A tryptophan sits in a loop at one side of this binding site, close to an arginine, while strands and a tyrosine-rich loop make up much of the rest. The target is the [ribosomal protein bS18]-alanine N-acetyltransferase of an Acidobacteriota bacterium, and the binder is a nanobody.

Target: MVANVERASLRRDIDGLVELETLSFQRPWSRQMLIDELSKVSVSEAFVVRINQDSLVGYCSWRLIEGELYLNNLAIHPEHRRQGLARLLLMHLTQDATSRGVRSIMLEVRSSNAAALKLYWRMGFKRVGMRPDYYTNPVEDAVLLSKSLAQNC

Starting nanobody: QVQLVESGGGSVQAGGSLRLSCAASGNPLIDLTIGWFRQAPGKEREGVAALNAENGYTYYADSVKGRFTVSLDNAKNTVYLQMNSLKPEDTALYYCAARYGRGNVGLYLSGFYNYWGQGTQVTVSA

Every structure and outcome here is computed, and none is measured in a laboratory. Residues are numbered sequentially along each chain, without an antibody scheme. Changes always belong to the binder, and their contact partners to the target. Each design is compared with the template, the best design so far.

The first design is D31Y+G103R. In CDR1, D31 forms a salt bridge with the target's R27 and touches M33, while G103 in CDR3 only grazes Y134. The design ranks higher and becomes the template. Y31 rests against R27 and M33, and R103 gains a salt bridge with E108 and hydrogen bonds to the backbone of N72 and E108. Filling space beside an acidic residue plausibly helps, though either change could be responsible.

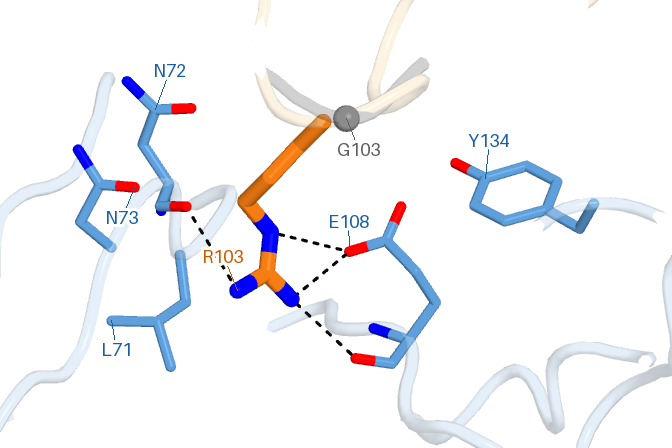
G103R is shown with the old side chain in gray, the new one in orange, and target residues including N72, E108 and Y134 in blue. These views use one predicted model apiece and draw its polar contacts as dashes; the text goes by what most predictions agree on, which may be fewer bonds.

I30M+N104Y+V105I alters I30, which leans on the target's R27, and two CDR3 residues: N104 hydrogen-bonds to Y134, and V105 lies against Y70 and E108. The predicted effect is negative. M30 still meets R27, Y104 reaches R131 and L144, and I105 adds M106 and L107, but the binder's R103 loses its salt bridge. The extra bulk may displace the loop.

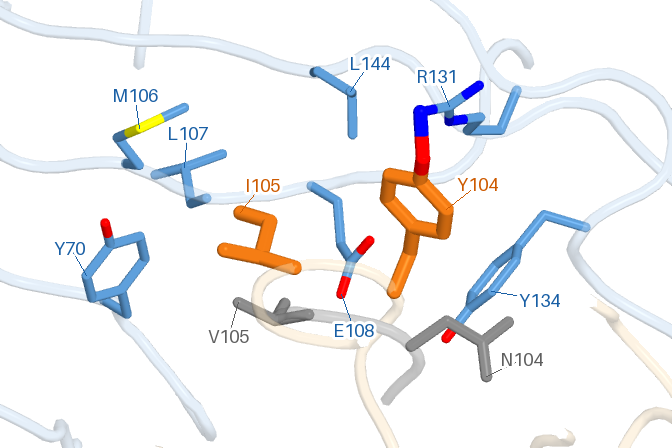
V105I and N104Y are shown with the target's Y70, E108, R131 and Y134.

Y57W enlarges a CDR2 ring that touches the target's Y134. The ranking is about the same, so the template stays. W57 also covers R131 and P132, but lost contacts elsewhere, including the binder's R103 salt bridge, may offset that.

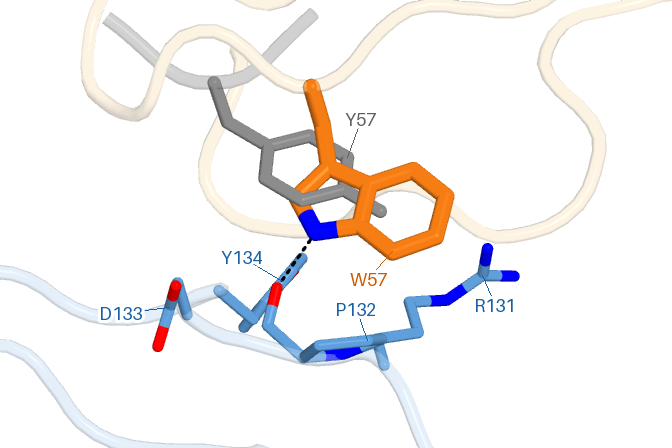
Y57W is shown with the target's R131, P132 and Y134.

N114M replaces a CDR3 asparagine that touches the target's S42 and hydrogen-bonds to R63. This is a poorer predicted binder. Methionine lies against R63 without the hydrogen bond, suggesting that the arginine prefers a polar partner.

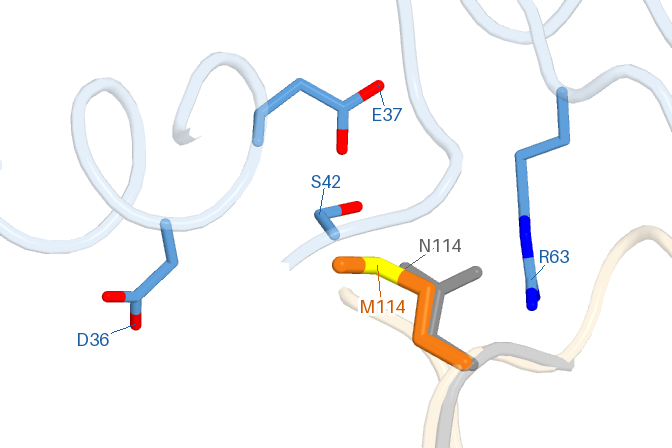
N114M is shown near the target's S42 and R63, with the old binder laid onto the new pose.

In Y31V+R102H, Y31 gives up a ring that contacts the target's R27 and M33. R102, in CDR3, pairs with E21, lies against F25 and W29, and hydrogen-bonds to the R27 backbone. The design ranks far lower, and the model cannot place it reliably. Histidine lacks arginine's reach and dependable charge, a likely cause, although Y31V may contribute.

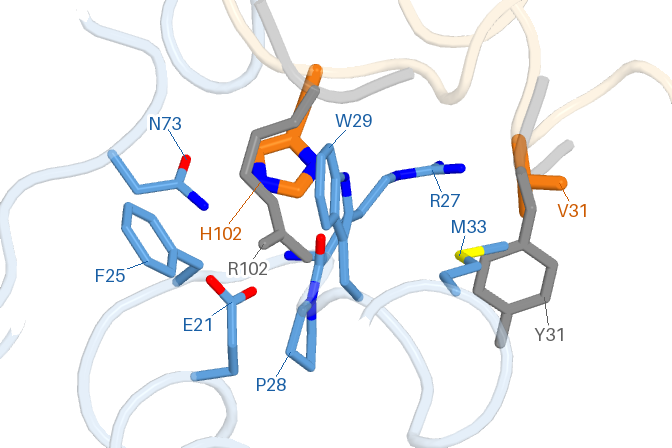
R102H and Y31V are shown with the target's E21, F25, R27, W29 and M33.

I30S+N114D changes the isoleucine on the target's R27 and the asparagine bonded to R63. Predicted binding is essentially unchanged, and neither change is kept. S30 hydrogen-bonds to R27, while D114 forms a salt bridge with R63 and touches K40 but sits near the like-charged E37. Gains and losses may cancel.

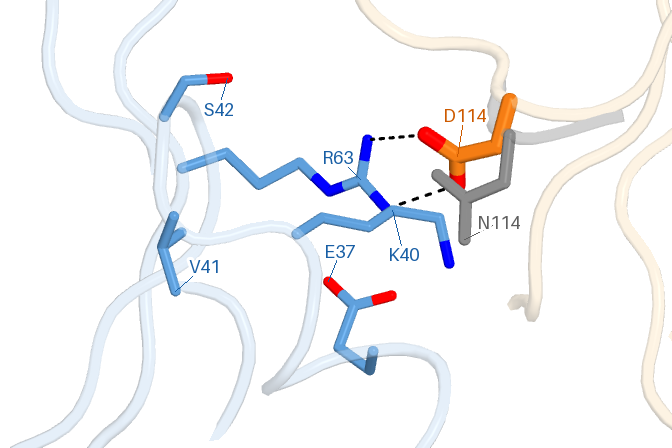
N114D is shown with the target's E37, K40 and R63.

Y57N+Y100S+R102H removes the ring on the target's Y134, a CDR3 ring that meets W29, M33 and D36, and the arginine paired with E21. It is predicted to bind far worse, with no trustworthy pose to inspect. R102H is common to both designs that lose their pose, which implicates it without isolating it.

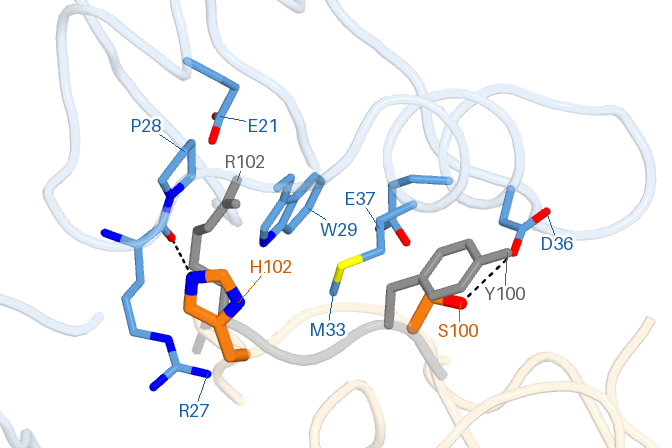
R102H and Y100S are shown with the target's E21, W29, M33 and D36.

N114D alone puts a charge on the residue that contacts the target's S42 and R63. It is expected to be a stronger binder and becomes the template. D114 again pairs with R63 beside K40, apparently outweighing repulsion from E37. The earlier I30S therefore probably cancelled this benefit by giving up nonpolar contact with R27.

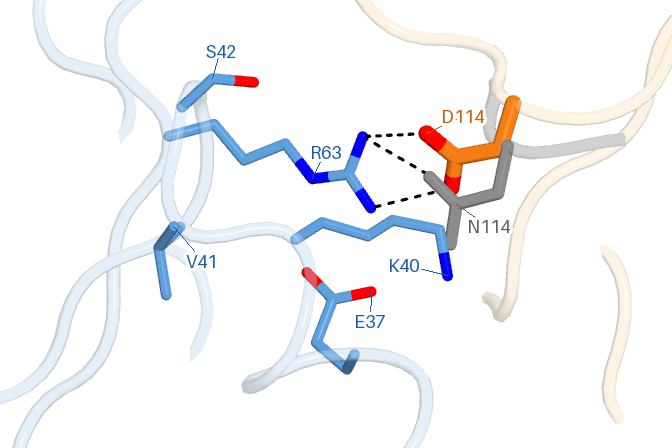
N114D is shown among the target's E37, K40, S42 and R63.

Next comes N55Y+Y57W+G101A. In CDR2, N55 bonds to the target's Y134 backbone and touches T136, and Y57 meets R131 and Y134. G101 in CDR3 brushes W29. The design ranks higher, and all three changes carry forward. Y55 spreads over Y134, Y135 and T136, W57 keeps the old partners, and the binder's R102 and R103 gain backbone hydrogen bonds to N72. Since Y57W alone made little difference earlier, broader contact at 55 or a CDR3 stiffened by alanine may explain the gain.

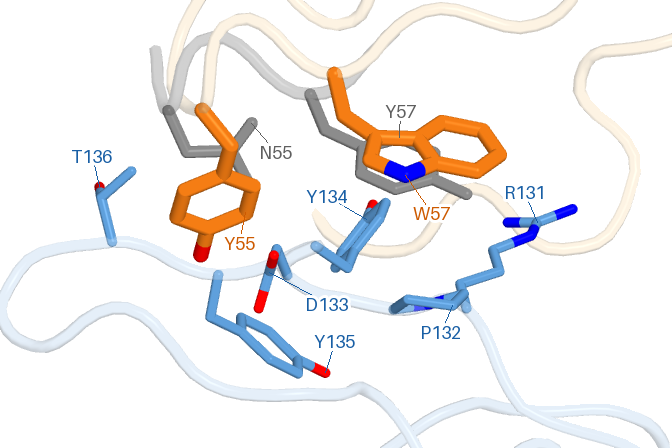
Y57W and N55Y are shown with the target's R131, Y134, Y135 and T136.

R99Y+N104G+Y115W alters three CDR3 residues. R99 lies against the target's R63 despite their like charges, N104 hydrogen-bonds to E108, R131 and Y134, and Y115 bonds to K40. The result is a poorer predicted binder. Y99 and W115 hardly reach R63 and K40, and G104 makes only backbone bonds. Weaker contacts or a floppier loop could be responsible.

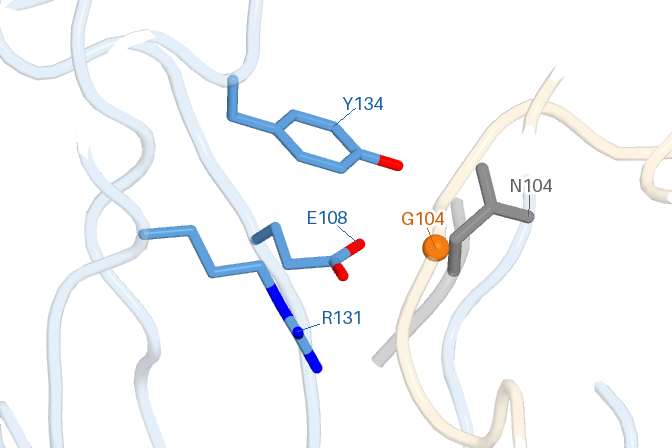
N104G is shown with the target's E108, R131 and Y134.

Y55R+A101N replaces the ring on the target's Y134, Y135 and T136, and the alanine lightly touching W29 and N72. It ranks lower. R55 keeps those partners and N101 bonds to W29 through its backbone, but the binder's R102 and R103 lose hydrogen bonds to N72. A disturbed CDR3 may be the cost.

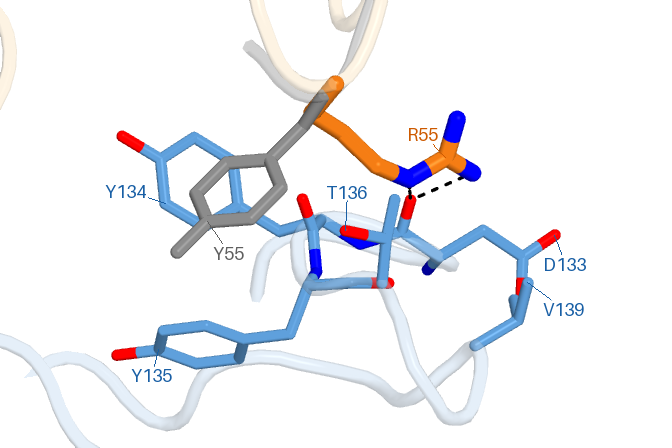
Y55R is shown with the target's Y134, Y135 and T136.

R99M removes the positive charge beside the target's R63. The predicted effect is strongly negative. M99 finds no lasting partner, the pose shifts, and the binder's R102 trades its salt bridge with E21 for one with E37. Despite the apparent repulsion, R99 seems to hold CDR3 in position, though its contacts do not explain how.

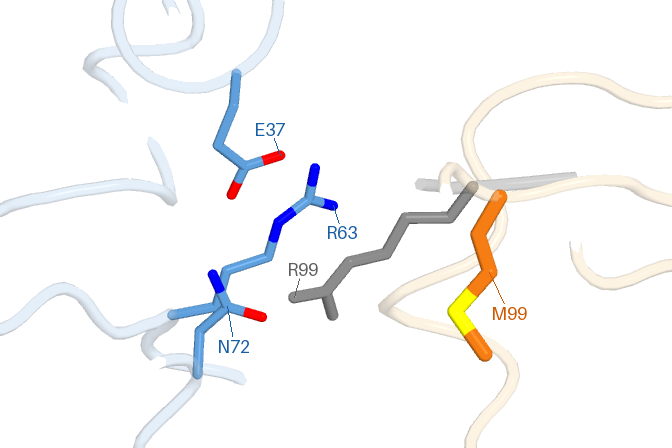
R99M is shown with the target's E37, R63 and N72.

Y55F takes the hydroxyl off the ring lying on the target's Y134, Y135 and T136. The ranking barely moves, and the template stays. F55 keeps the same partners, so the hydroxyl appears dispensable.

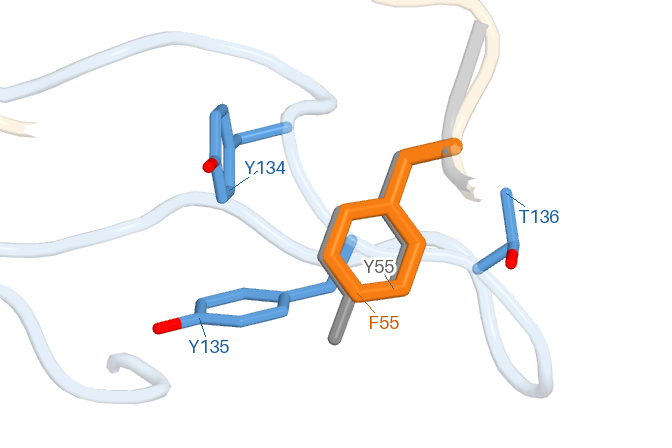
Y55F is shown with the target's Y134, Y135 and T136.

V105A trims a side chain that touches the target's Y70, M106, L107 and E108. The predicted effect is neutral, so valine remains. A105 keeps most of that contact and the backbone hydrogen bonds to E108 and R131, which may matter more than side-chain size.

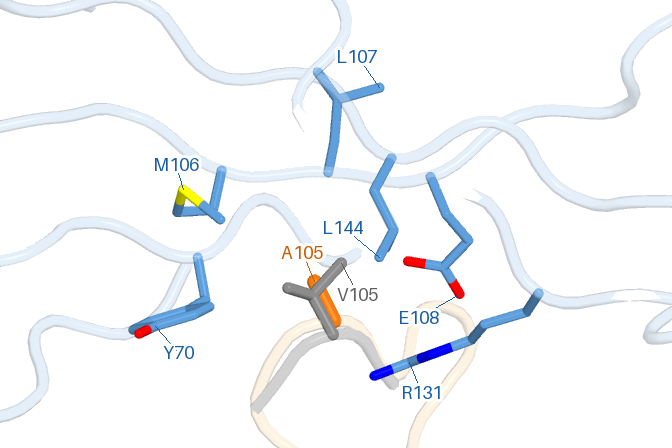
V105A is shown with the target's Y70, M106, L107, E108 and R131.

Y55L+R99E+G106F changes the ring on the target's Y134 loop, the arginine beside R63, and a CDR3 glycine just touching Y70. It is expected to be a much weaker binder. F106 reaches as far as V128 and L144, but L55 retains only Y134, E99 scarcely meets R63, and the binder's R102 loses bonds to N72 and N73. Losing R99 is a plausible cause, given R99M.

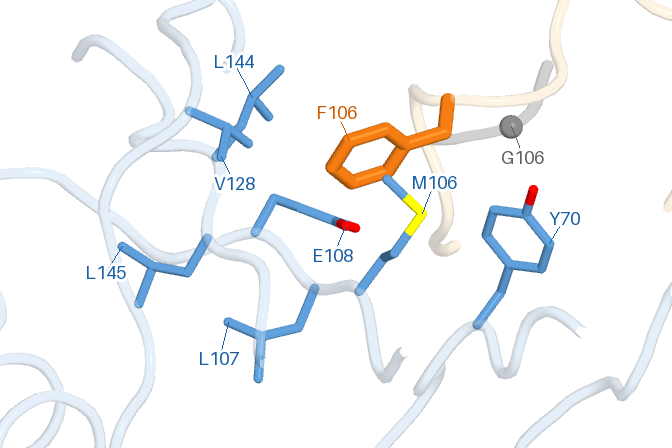
G106F is shown with the target's Y70, M106, L107, V128 and L144.

In E54L+N104R, the CDR2 residue E54 starts out salt-bridged to the target's R27, and N104 bonded to E108, R131 and Y134. The design ranks far lower. L54 touches R27 without pairing with its charge, and R104 keeps only a backbone bond to Y134. Either loss could matter, and the binder's R102 also sheds hydrogen bonds.

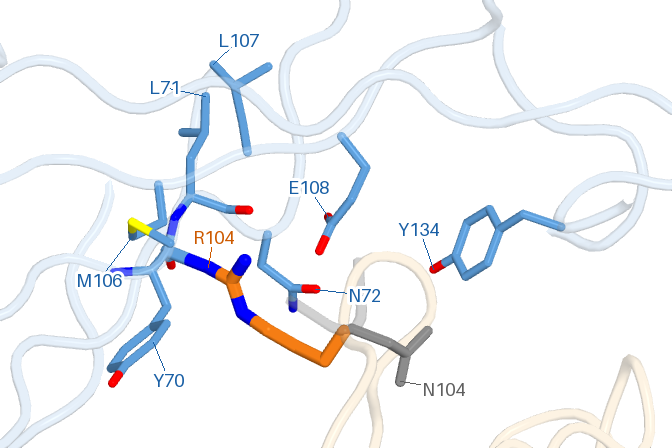
N104R is shown with the target's Y70, E108 and Y134.

Y55D+Y100F+Y115R replaces the tyrosines that meet, respectively, the target's Y134 loop, W29 and M33, and K40. It is predicted to bind much worse. F100 preserves its contacts, whereas D55 touches only T136 and R115 has no stable partner. Lost aromatic contact and a positive charge near K40 are the likelier causes.

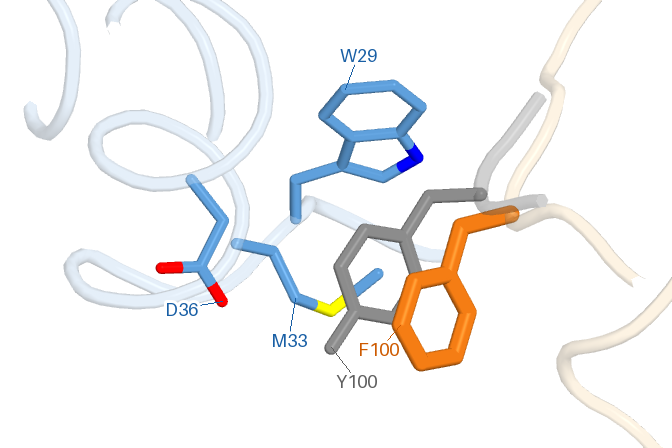
Y100F is shown with the target's W29, M33 and D36.

The best design overall carries D31Y+N55Y+Y57W+G101A+G103R+N114D. It ranks far higher than the starting nanobody, and its interface is modelled with confidence.

Final nanobody: QVQLVESGGGSVQAGGSLRLSCAASGNPLIYLTIGWFRQAPGKEREGVAALNAEYGWTYYADSVKGRFTVSLDNAKNTVYLQMNSLKPEDTALYYCAARYARRNVGLYLSGFYDYWGQGTQVTVSA

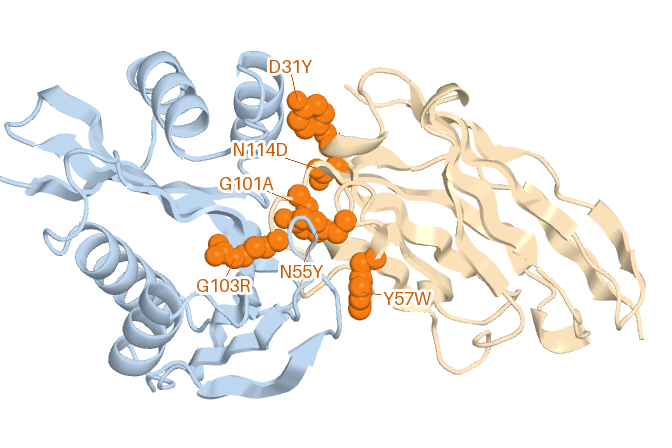
The whole final complex is shown with the target in pale blue, the binder in pale orange, and side chains that differ from the start as orange spheres.

For this target, the predictions favor an interface carried by CDR3. Binder position 102 suits an arginine reaching the target's E21 past F25 and W29, and 103 an arginine along N72 and E108. Arginine at 99 appears to support the pose, and aspartate at 114 complements R63. Asparagine at 104 and a small side chain at 105 preserve backbone bonds to E108 and R131.

Around that core, the predictions favor aromatic rings at binder positions 55 and 57 on the target's R131 to T136 loop, and at 31 and 100 near M33. I30 and E54 suit the target's R27, and Y115 its K40. They disfavor replacing R99 or R102, a nonpolar residue at 114, a charge at 55, and bulk at 104 or 106, although much of this evidence comes from combined changes. Extra contacts offer little predicted benefit when CDR3 loses its existing bonds to make them.